Student: The target is a MerR family transcriptional regulator from Bacillota.

Target sequence: MTQNSIKMTISQFAKLHKVNKRTLHYYDEIGLFSPSSKGENGYRYYDISQSIVFEYIRMLKEMNMSIDEIKSYCKNANGESFLKIASEKEREIDLEIRKLENTKKILNRKKRTSRDL

Starting minibinder: SDQEEFDRAYRELAALFMNLDSTSAELRAAGKRLEESAKTPKQRQQKNNLVNALGLSDRERAQIVRRVLKRLQ

All structures and binding effects discussed here are predicted by computation rather than measured.

What happens on changing the binder's Asn48 to Trp?

Tutor: That is predicted to diminish binding. Asn48, in helix 3, hydrogen-bonds to the backbone of target Cys74 and Lys75. Trp only rests against Cys74, so its bulk seems a poor exchange for those bonds.

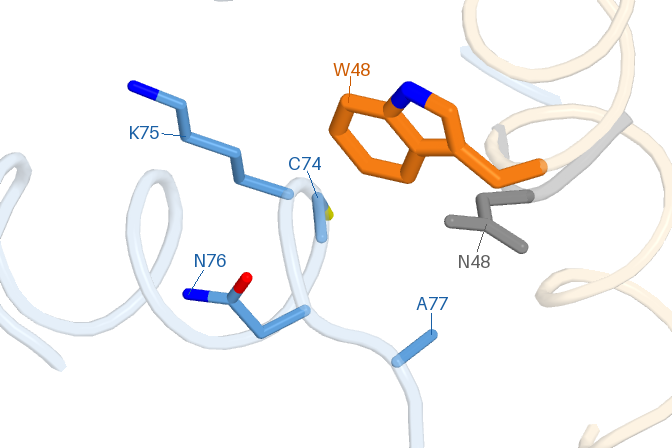
Asn48 to Trp near target Cys74 and Lys75, with the old side chain gray, the new one orange and target residues blue. These views use one predicted model apiece and draw its polar contacts as dashes; only those that persist from model to model count as bonds in the text.

Student: What about Phe17 to Gln with Glu60 to Asp?

Tutor: The modelled interaction gets much weaker, and no reliable pose emerges. Binder Phe17, in helix 1, lies against target Ile52, while Glu60, in helix 4, only grazes target Met59. Losing a hydrophobic ring may be the cost, but the changes come together.

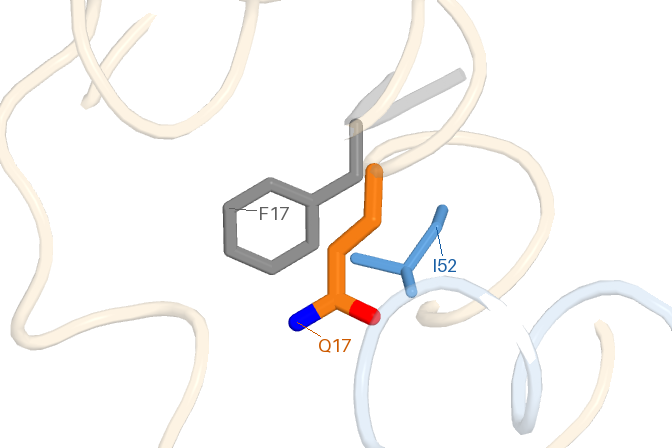
Phe17 to Gln beside target Ile52.

Student: And Glu60 to Gln with Val68 to Ala?

Tutor: This pair is predicted to impair binding. Binder Val68, in helix 4, packs against target Leu16, Ile48 and Ser51. With the smaller Ala, the pose shifts and the position meets target Ile52 instead. Gln60 reaches target Phe82 and helix 1 gains contacts, but binder Asn52 leaves target Tyr56 and Tyr73.

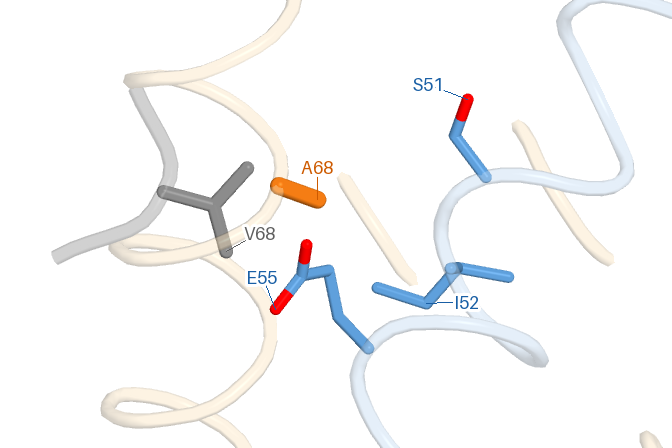
Val68 to Ala near target Ser51, Ile52 and Glu55.

Student: How does Leu56 to Ala fare?

Tutor: It is predicted to diminish binding sharply, leaving no dependable pose. From the loop between helices 3 and 4, binder Leu56 reaches target Ile52, Tyr56 and Met59. A methyl group is probably too small to cover that hydrophobic patch.

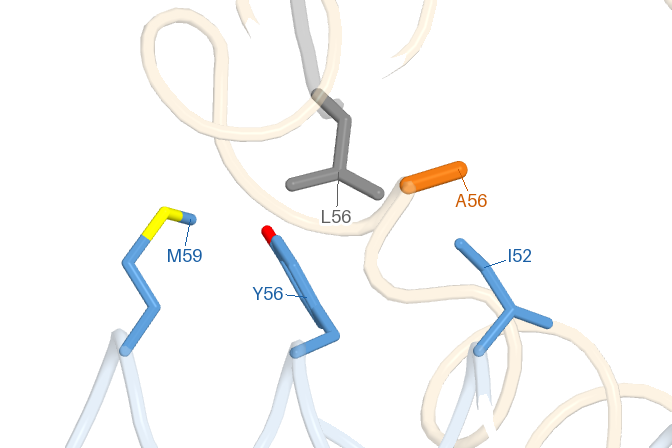
Leu56 to Ala near target Ile52, Tyr56 and Met59.

Student: What about Arg11 to Pro with Leu56 to Pro?

Tutor: Modelled binding gets far weaker, and the placement becomes uncertain. Binder Arg11 has no stable target contact, but proline could disrupt helix 1 there. Pro56 also gives up leucine's reach and constrains the loop. Either could contribute.

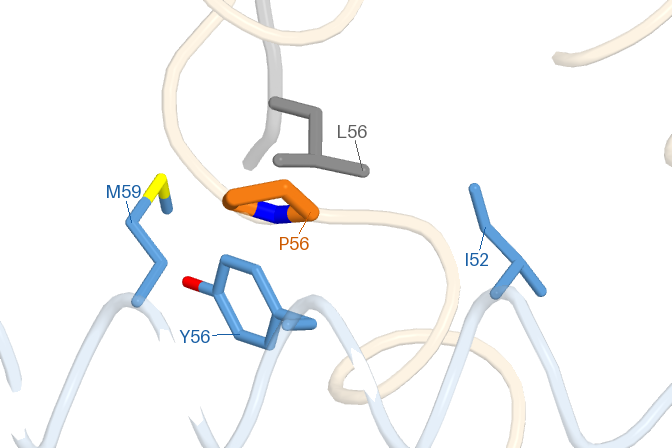
Leu56 to Pro near target Ile52, Tyr56 and Met59.

Student: And Ala53 to Gly?

Tutor: That is predicted to impair binding severely, with no trustworthy pose. Binder Ala53 only brushes target Ile52 and Tyr56, so contacts hardly explain it. Glycine's flexibility may destabilize helix 3.

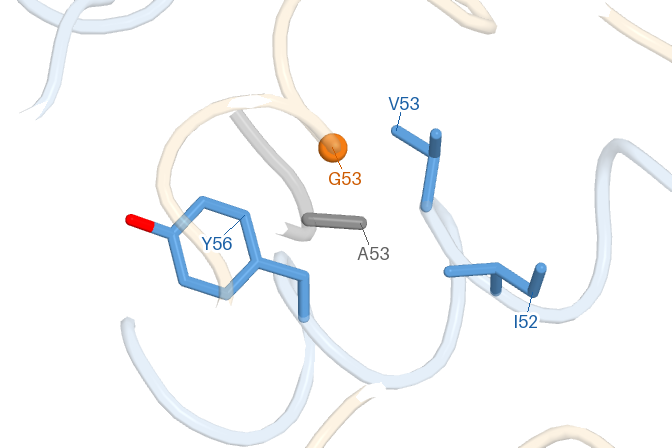
Ala53 to Gly near target Ile52, Val53 and Tyr56.

Student: What does Asn52 to Glu do?

Tutor: The modelled interaction weakens greatly, and the binder has no clear placement. Its Asn52, in helix 3, sits against target Tyr56 and Tyr73. A longer, charged side chain may be hard to accommodate beside those rings.

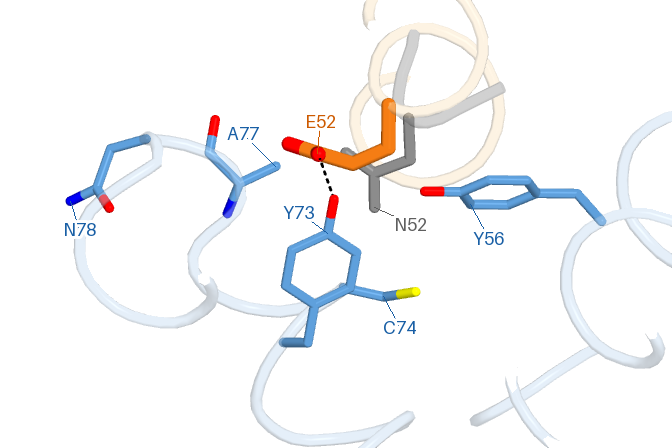
Asn52 to Glu near target Tyr56, Tyr73 and Cys74.

Student: Suppose we combine Tyr10 to Phe, Met18 to Ser, Asn48 to Met and Leu72 to Lys?

Tutor: The combination is predicted to diminish binding greatly, without a reliable pose. Binder Tyr10 only skims target Ser49, but Met18 and Leu72 both cover target Ile48, and Leu72 also meets target Leu16. Both become polar, while Met48 cannot make asparagine's hydrogen bonds. No single change can be blamed.

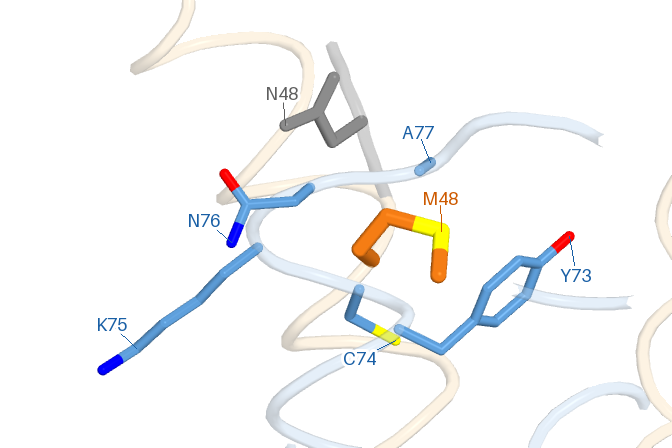
Asn48 to Met near target Cys74 and Lys75.

Student: What about Leu56 to Phe with Glu60 to Asp?

Tutor: This is predicted to boost binding, and the variant becomes the incumbent. In a shifted pose, binder Phe56 keeps target Tyr56 and Met59, leaves Ile52, and reaches Leu60 and Phe82. Binder Asp60 makes no lasting contact, while Tyr10 and Arg11 settle against target Ser49 and Ser5. The ring plausibly fills the hydrophobic patch more fully, though its effect is not isolated.

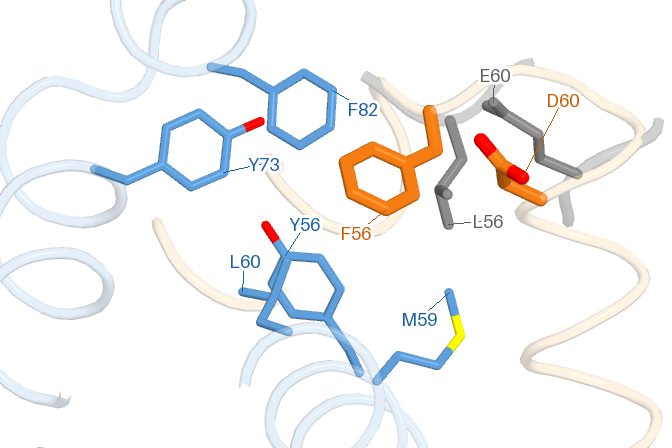
Leu56 to Phe and Glu60 to Asp near target Tyr56, Met59, Leu60 and Phe82.

Student: How about Ala14 to Gly, Ala15 to Val, Met18 to Tyr and Val68 to Ala?

Tutor: The modelled interaction gets much weaker than the incumbent's, with no credible pose. In the incumbent, binder Ala14 touches target Ser49, Ala15 grazes Thr2 and Gln3, Met18 meets Met1 and Ile52, and Val68 meets Ser51, Ile52 and Glu55. Gly and Val may loosen helix 1, Tyr may crowd its neighbors and Ala68 may leave a gap, but these effects cannot be separated.

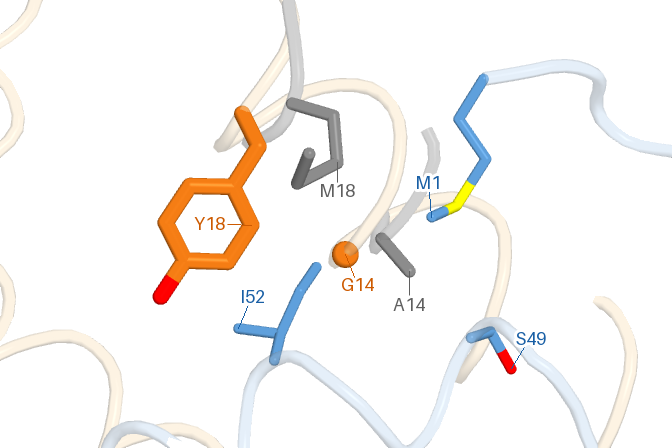
Met18 to Tyr and Ala14 to Gly near target Met1, Ser49 and Ile52.

Student: And Asp7 to Glu with Leu72 to Asn?

Tutor: They are predicted to impair binding heavily, leaving the pose unresolved. Binder Asp7 has only a glancing contact with target Ser36, whereas Leu72, in helix 4, covers target Leu16 and Ile48. A polar amide on that hydrophobic surface is the likelier cause, though it is not tested alone.

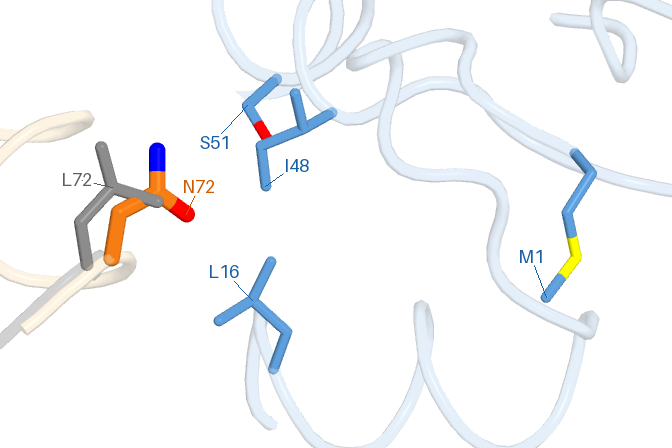
Leu72 to Asn near target Leu16 and Ile48.

Student: What does Asn52 to Ser do?

Tutor: The modelled interaction gets stronger, making this the new incumbent. Binder Asn52 was packing against target Tyr56, Tyr73 and Ala77 and hydrogen-bonding to the Tyr73 backbone. Ser instead hydrogen-bonds to target Tyr56 through both side chain and backbone, and touches Cys74. Binder Lys42 and Gln45 also gain contacts at target Pro35 and Gly31. Given the Glu result, this site seems to favor a small, neutral hydrogen-bonding group.

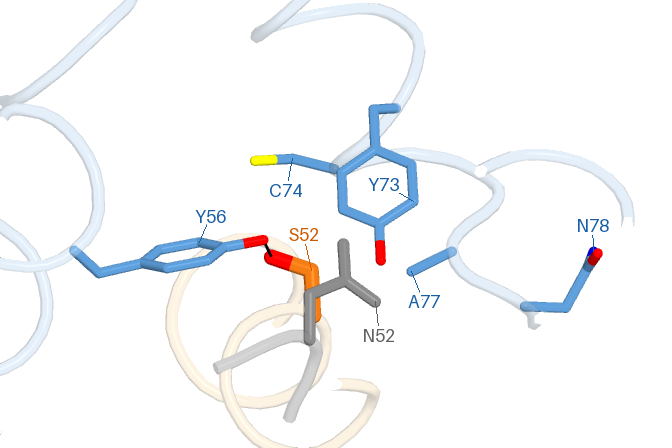
Asn52 to Ser near target Tyr56, Tyr73, Cys74 and Ala77.

Student: What about Gln46 to His, Asn48 to Asp, Phe56 to Leu and Asp60 to Glu?

Tutor: Together they are predicted to improve binding, and the variant takes over as incumbent, retaining Ser52. In helix 3, His46 keeps glutamine's hydrogen bond to the target Pro35 backbone and adds packing on Ser34. Asp48, like the Asn before it, lies against target Lys75, where negative charge may help, although no salt bridge appears.

The other changes restore starting residues. Leu56 gives up target Leu60 and Tyr73 but holds Tyr56, Met59 and Phe82, while Glu60 also reaches Phe82. The credit belongs to the set.

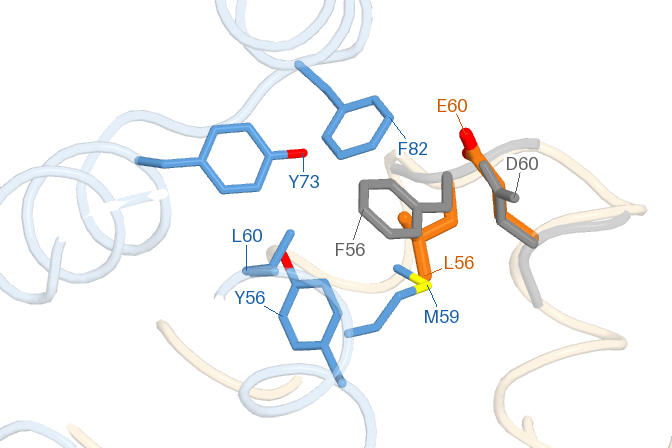
Phe56 to Leu and Asp60 to Glu near target Tyr56, Met59 and Phe82.

Student: And Arg8 to Tyr?

Tutor: Predicted binding is essentially unchanged, so the incumbent stays. Binder Arg8, in helix 1, has no consistent partner. Tyr touches target Gln3, but this peripheral contact apparently adds little.

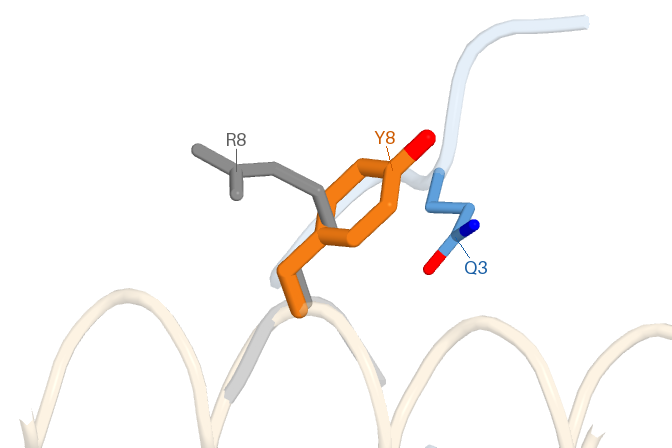
Arg8 to Tyr beside target Gln3.

Student: How do Leu50 to Lys and Ala53 to Lys fare?

Tutor: They are predicted to diminish binding drastically, and no convincing pose remains. In helix 3, Leu50 rests on target Val53 and Ala53 on target Tyr56. Long, charged side chains probably suit these close nonpolar contacts poorly, though either change could dominate.

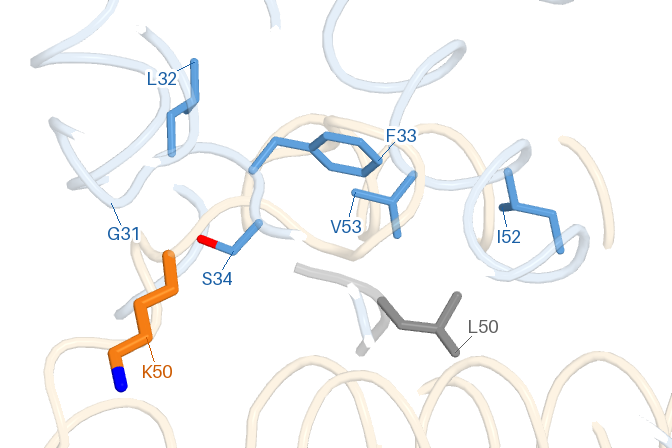
Leu50 to Lys near target Leu32, Phe33 and Val53.

Student: What about Gln45 to Glu?

Tutor: The modelled interaction stays about as strong, and the incumbent is kept. Binder Gln45, in helix 3, hydrogen-bonds to target Ser34 and the Gly31 backbone. Glu loses the Gly31 bond but adds one to the Ser34 backbone. Binder Lys42 gains a bond to Ser34 while His46 loses its bond to Pro35, so the exchanges may cancel.

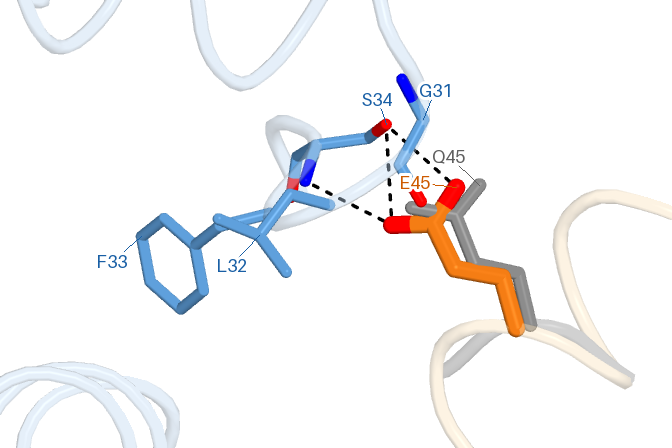
Gln45 to Glu near target Gly31 and Ser34.

Student: And Ser52 to Pro?

Tutor: That is predicted to impair binding. Pro packs against target Val53, Cys74 and Ala77 and has a backbone hydrogen bond with Tyr73, but lacks serine's bonds to Tyr56. The pose shifts, and binder Tyr10, Arg11 and Phe17 lose contacts. The missing hydroxyl and a distorted helix 3 may both matter.

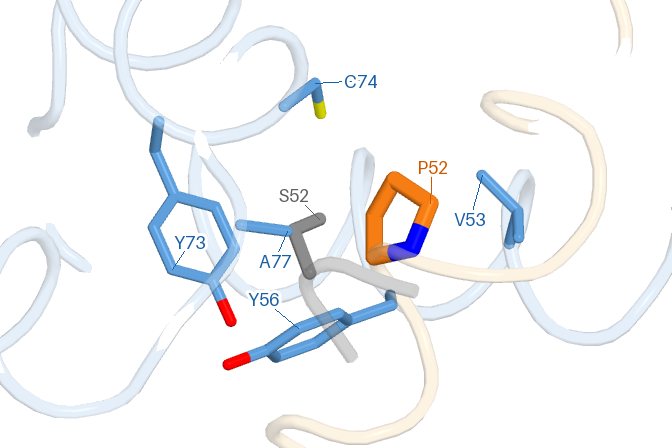
Ser52 to Pro near target Val53, Tyr56, Tyr73 and Cys74.

Student: Which design is best overall?

Tutor: The incumbent, which differs from the start by Gln46 to His, Asn48 to Asp and Asn52 to Ser. It is predicted to bind far better than the start, with a confidently modelled interface.

Final sequence: SDQEEFDRAYRELAALFMNLDSTSAELRAAGKRLEESAKTPKQRQHKDNLVSALGLSDRERAQIVRRVLKRLQ

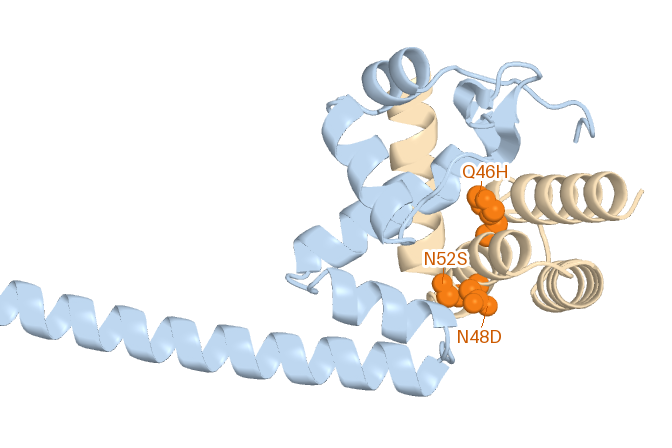
The final complex, with the target pale blue, the binder pale orange and side chains that differ from the start as orange spheres.

Student: What does this target want from a binder?

Tutor: The predictions favor a large hydrophobic side chain, Leu or Phe, at binder position 56, against target Tyr56, Met59 and Phe82. They favor Ser at binder position 52 and Ala at 53, both against target Tyr56.

Nonpolar packing continues with binder Phe17, Met18, Ile64 and Val68 around target Ile52, Leu50 on target Val53, and Leu72 on target Leu16 and Ile48, although the evidence here comes from contacts and combined changes.

At the polar edges, the best model places binder Gln45 (Glu does about as well) and His46 along target Gly31 to Pro35, and Asp48 beside target Lys75. Binder Arg67 and Arg71 form salt bridges with target Glu62 and Glu55, respectively.

The predictions argue against Trp at binder position 48, Glu or Pro at 52, Gly at 53 and Ala at 56, and more tentatively against shrinking the nonpolar contact residues or making them polar or charged.